# A nanobody against the Propeptide, PepSY and peptidase M4 protein of Saccharophagus degradans

Target sequence: MKTLTLLVSMGALCISLQTMAENHKVGATLNKKQALPISEIPANVLAAIKPLAPDLAIAQAEKEWKHGNVYIDVEGTLPNGQEIEFDLLQTGNTWQVVEVQRDLMWEATPQNVRDALVADSPKFKAKRIIESVQHGQNITVYEFYSVDADGKESRKEVKVEAGKAEVLQKEWQH

Starting nanobody (both chains are numbered sequentially, without an antibody scheme): QVQLVESGGGLVQAGGSLRLSCAASGSIYNAVLVGWYRQAPGKQRELVAAIISDDELNYADSVKGRFTLSRDNAKNTVYLQMNSLKPEDTAVYYCNVFKKPSYWGQGTQVTVSS

All structures here are computer models, and every effect on binding is predicted from them, not measured.

## The CDR loops around target Lys127 and Arg128

Round 1 makes p.Val32Tyr + p.Lys99Trp, which is predicted to be very harmful. In the starting design, CDR1 Val32 nestles against target Lys127, Arg128, Ser146 and Val147, while CDR3 Lys99 forms a salt bridge with target Glu83 and a backbone hydrogen bond to Arg128. The variant cannot be placed reliably. Two large rings may crowd this spot, and tryptophan cannot replace the charge pair.

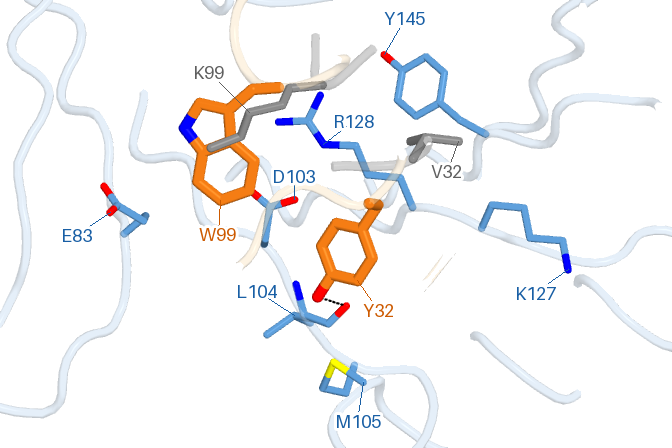
Substitutions p.Val32Tyr + p.Lys99Trp near target Glu83, Lys127 and Arg128, with old side chains gray, new ones orange and target residues blue. Here and below, any dashes link polar atoms that lie close in one sampled model; the text counts only contacts that most of the models share.

In round 2, p.Asn30Gly + p.Ser53Asn scores far below the starting design. CDR1 Asn30 has a backbone hydrogen bond to target Arg128, and CDR2 Ser53 bonds to the backbone of target Lys127. Glycine could loosen CDR1 and asparagine could misalign the other bond, but no dependable complex emerges to test either idea.

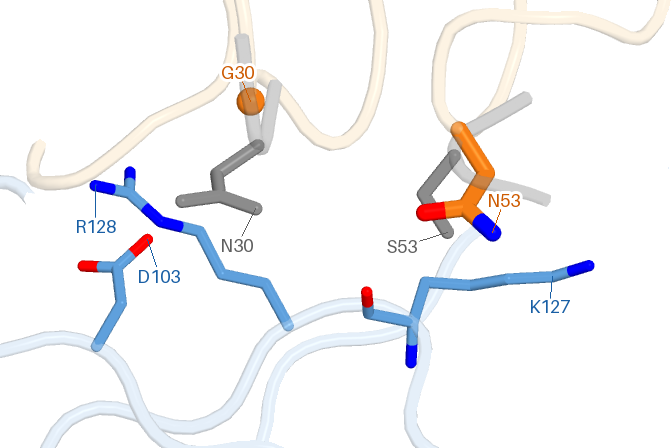
Substitutions p.Asn30Gly + p.Ser53Asn with target Asp103, Lys127 and Arg128.

With p.Asn30Ala + p.Phe98Trp in round 3, the modelled interaction gets much weaker. Besides changing Asn30 again, this enlarges the CDR3 ring that lies against target Tyr145 and Glu153. The binding geometry becomes uncertain, so poor fit of the tryptophan is only one possible cause.

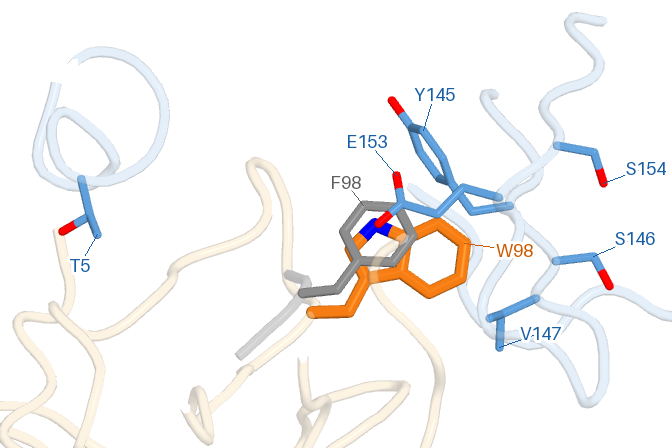
Substitution p.Phe98Trp near target Tyr145, Val147 and Glu153.

Round 4, p.Val32Gln + p.Lys99Glu + p.Lys100Arg, is expected to hurt badly. CDR3 Lys100 ordinarily pairs with target Glu143, hydrogen-bonds to Gln101 and touches Ile130, and arginine retains its charge. The other changes look riskier: glutamine makes a snug hydrophobic position polar, and binder Glu99 could repel target Glu83. The model finds no convincing arrangement, and the starting design remains the running best.

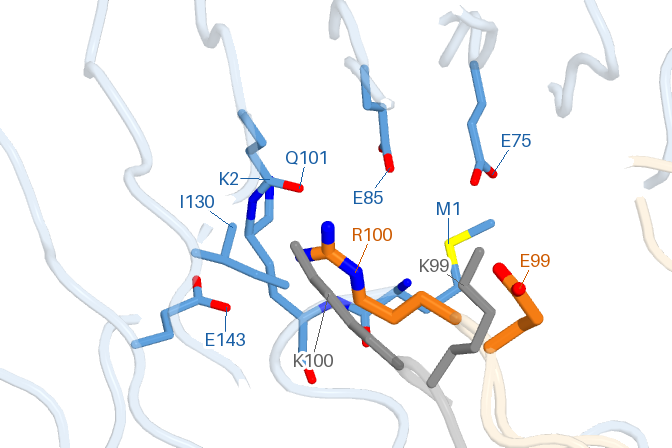
Substitutions p.Lys100Arg + p.Lys99Glu, laid onto the earlier pose, with target Gln101, Ile130 and Glu143.

## The target's acidic residues Glu83 and Glu143

Round 5 combines p.Tyr29Arg + p.Lys100Arg and is predicted to be helpful. CDR1 position 29 only grazes target Glu83, before and after. Binder Arg100 keeps the lysine's contacts and adds packing against target Tyr145, plausibly because its broad, flat guanidinium group can meet a ring while pairing with Glu143. The nanobody shifts, bringing its Val32 against Tyr145 too. The visible gains point toward Arg100, though neither change is tested alone, and both enter the running best.

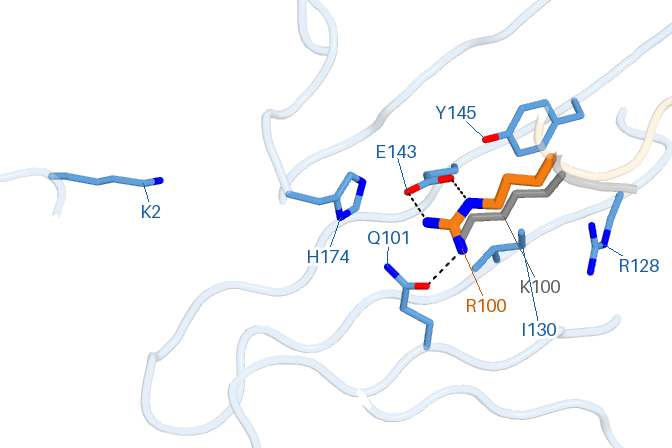
Substitution p.Lys100Arg among target Gln101, Ile130, Glu143 and Tyr145.

In round 6, p.Asn30Lys + p.Ser53Gly + p.Pro101Arg scores above the running best. Binder Asn30, by now hydrogen-bonded to target Glu83, becomes a lysine that forms a salt bridge there, touches Asp103 and keeps the backbone bond to Arg128. As the pose adjusts, binder Arg29 also pairs with Glu83, and binder Lys99 eases away from the like-charged Arg128. Binder Gly53 gives up serine's bond to Lys127, and CDR3 position 101 makes no lasting contact in either form. Better charge matching is the likeliest explanation, and all three substitutions are carried forward.

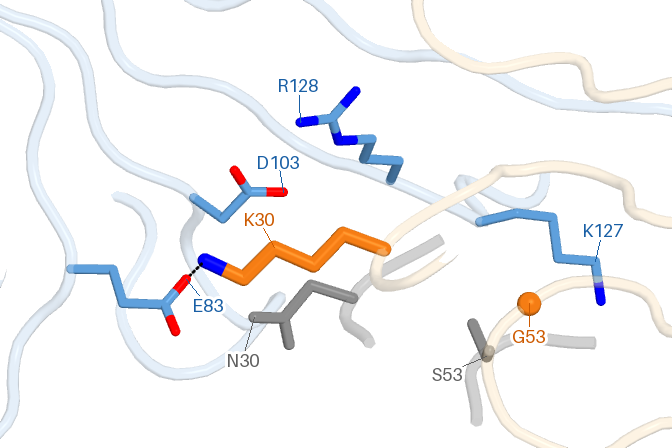
Substitutions p.Asn30Lys + p.Ser53Gly with target Glu83, Asp103, Lys127 and Arg128.

## The target strand from Glu143 to Val147 and the loop beyond

Round 7 tries p.Leu33Tyr + p.Phe98Lys + p.Arg100Thr, and the variant is far less likely to bind, by the model. CDR1 Tyr33 keeps leucine's contact with target Val147 and reaches Gly151, while binder Lys98 gains a salt bridge to Glu153. Binder Thr100 makes a backbone bond to Arg155 but loses arginine's links to Gln101 and Ile130 and its salt bridge with Glu143. The shifted nanobody also loses the bond from its Lys30 to Arg128 and the contact of framework Leu47 with Asp150. The new contacts apparently fail to make up for the old.

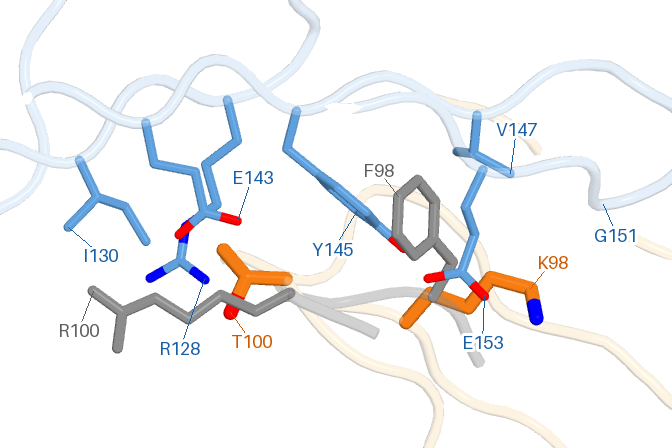
Substitutions p.Arg100Thr + p.Phe98Lys near target Ile130, Glu143, Tyr145 and Glu153.

The modelled interaction weakens sharply in round 8, with p.Val32Trp + p.Leu33Trp. Both original CDR1 residues rest on target Val147, and Val32 is closely surrounded. No trustworthy complex results, suggesting that there is too little room for adjacent tryptophans.

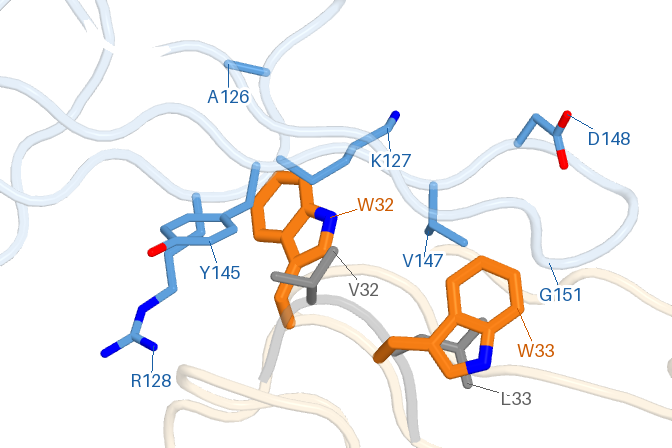
Substitutions p.Val32Trp + p.Leu33Trp, laid onto the earlier pose, near target Lys127, Tyr145 and Val147.

Round 9, p.Arg29Tyr + p.Glu56Ser + p.Asn58His, is expected to hurt. In CDR2, His58 preserves asparagine's packing and hydrogen bond to the backbone of target Ala149, but Ser56 loses glutamate's salt bridge with target Lys127. Binder Tyr29 touches Glu83 without offering a complementary charge. The lost charge pairs probably account for the decline, though their shares cannot be separated.

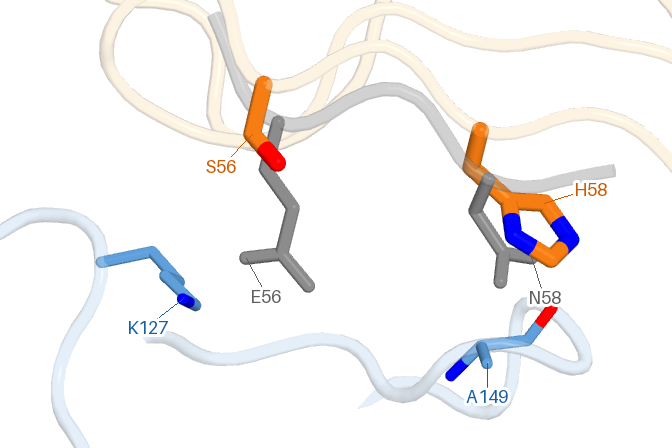
Substitutions p.Asn58His + p.Glu56Ser with target Lys127 and Ala149.

For p.Phe98Ser + p.Lys99Val in round 10, the score falls far below the running best. Binder Ser98 hydrogen-bonds to target Glu153 but abandons the ring's packing on Tyr145 and Val147. Position 99 hardly reaches the target as either lysine or valine. In the altered pose, binder Lys30 gains a salt bridge to Asp103 but approaches the positive Arg128, while binder Val32 and Arg100 lose some packing. Removal of the phenylalanine ring is the more plausible cause.

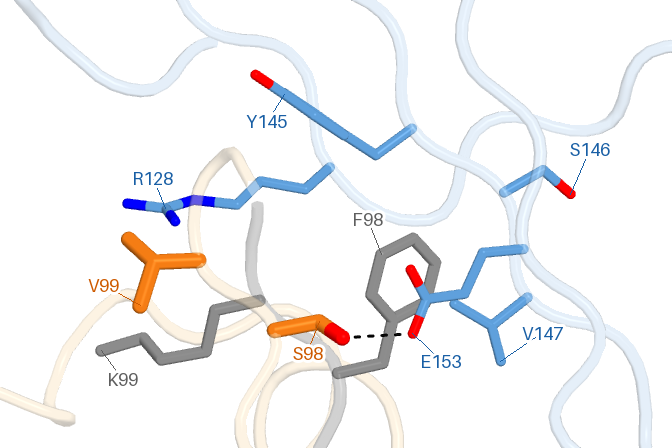
Substitutions p.Phe98Ser + p.Lys99Val near target Arg128, Tyr145, Val147 and Glu153.

Round 11 brings p.Phe98Lys + p.Ser102Tyr, predicted to be strongly harmful. It removes the same ring together with CDR3 Ser102, whose small hydroxyl side chain bonds to target Glu153. Whereas the earlier Lys98 variant still docks, this one has no reliable placement, so the bulky tyrosine may contribute.

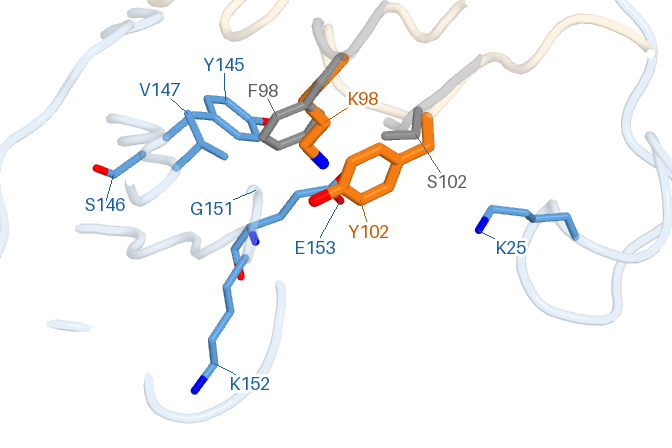
Substitutions p.Phe98Lys + p.Ser102Tyr, laid onto the earlier pose, near target Tyr145, Val147 and Glu153.

## Target Arg128 and its neighbours

In round 12, p.Gly53Asp + p.Lys99Leu is predicted to be harmless, scoring about level with the running best. Binder Asp53 leans on target Lys127 without forming a salt bridge, and binder Leu99 only brushes Arg128 and Tyr145, as lysine does. Binder Lys30 gains a charge pair with Asp103 but trades its backbone bond to Arg128 for a close like-charge contact, and binder Val32 loses some packing. Gains and losses seem to cancel, and neither substitution is kept.

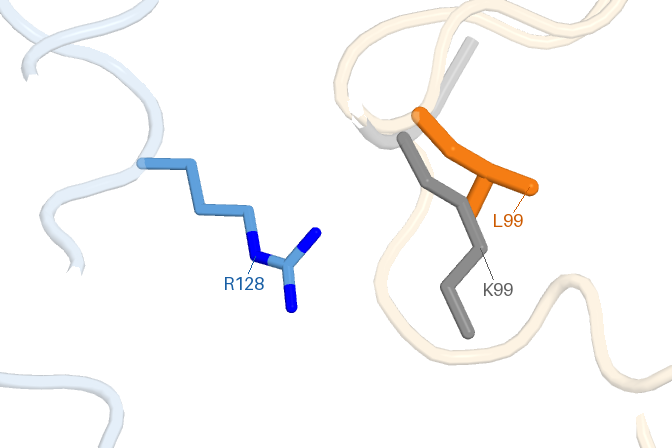
Substitution p.Lys99Leu beside target Arg128.

Round 13, p.Arg29Tyr + p.Lys30Gly + p.Gly53Ser, leaves the nanobody less likely to bind, by the model. Both CDR1 salt bridges to target Glu83 disappear, as do the contact with Asp103 and the backbone bond to Arg128. The restored binder Ser53 does not recover its bond to Lys127, and binder Val32 slips off Tyr145. This supports a role for positive charge in CDR1.

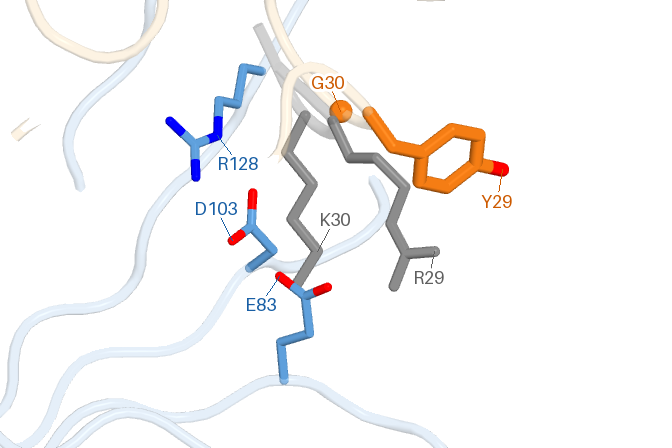
Substitutions p.Lys30Gly + p.Arg29Tyr with target Glu83, Asp103 and Arg128.

With p.Val32Phe + p.Asn58Gly + p.Arg100Tyr, round 14 scores far below the running best. The nanobody gives up its compact valine, the asparagine that meets target Ala149, and the positive partner of target Glu143. The model cannot settle on a complex, and any of these changes could be responsible.

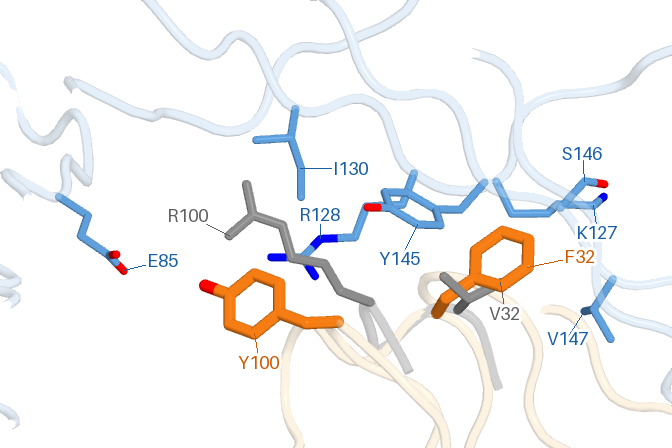
Substitutions p.Arg100Tyr + p.Val32Phe, laid onto the earlier pose, near target Arg128, Ile130 and Tyr145.

Round 15 makes p.Arg100Ser + p.Ser102Val, which is expected to hurt greatly. Binder Ser100 is short and uncharged, losing the links to target Gln101 and Glu143, and binder Val102 has no hydroxyl for Glu153. As the nanobody moves, its Lys30 loses the bonds to Glu83 and Arg128, and its Arg101 nears the like-charged target Lys33. These CDR3 contacts may therefore help position CDR1 as well.

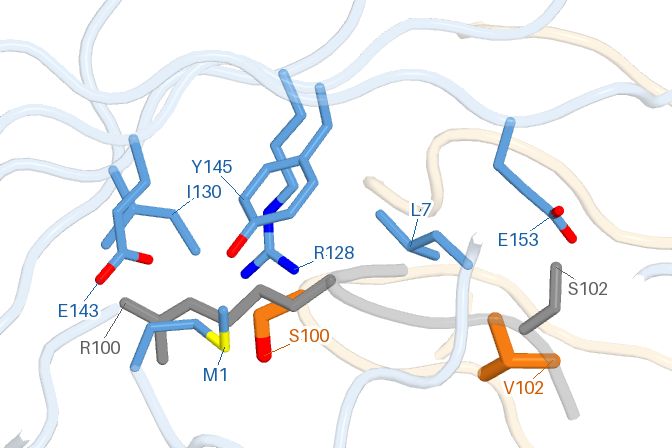
Substitutions p.Arg100Ser + p.Ser102Val near target Ile130, Glu143, Tyr145 and Glu153.

## The whole interface

The best design overall comes from round 6 and carries p.Tyr29Arg + p.Asn30Lys + p.Ser53Gly + p.Lys100Arg + p.Pro101Arg. It scores far above the start, with a confidently predicted interface.

Final sequence: QVQLVESGGGLVQAGGSLRLSCAASGSIRKAVLVGWYRQAPGKQRELVAAIIGDDELNYADSVKGRFTLSRDNAKNTVYLQMNSLKPEDTAVYYCNVFKRRSYWGQGTQVTVSS

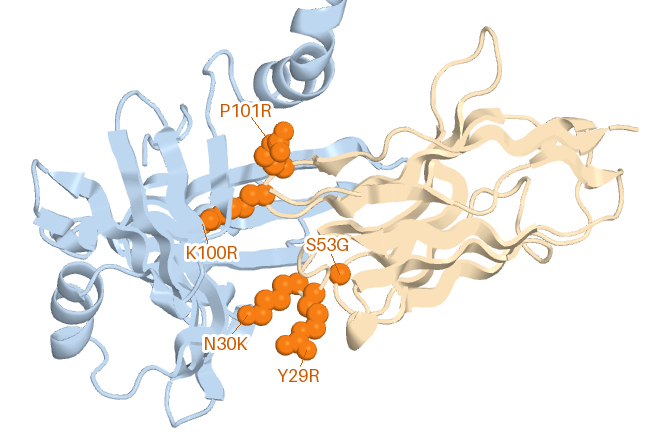
The final complex, with the target pale blue, the binder pale orange and side chains that differ from the start as orange spheres.

The predictions favor a closely packed centre flanked by matched charges. At the centre, the binder's compact Val32, aliphatic Leu33 and Ile52, and aromatic Phe98 cover target Val147 and its surroundings. Around them, the model prefers positive side chains at binder positions 29 and 30 for target Glu83, arginine at 100 for Glu143 and Tyr145, and glutamate at 56 for Lys127. Binder Ser102 supplies a small hydrogen-bonding partner for Glu153, while Asn58 and Leu47 meet the target loop at Ala149 and Asp150.

Binder positions 53 and 99 seem more tolerant in the final setting, and Arg101 has no evident interface role. The predictions argue against larger residues at 32, replacing Phe98, shortening or neutralizing Arg100, and removing the CDR1 charges. Because every round changes several residues together, these preferences are inferred from patterns across variants.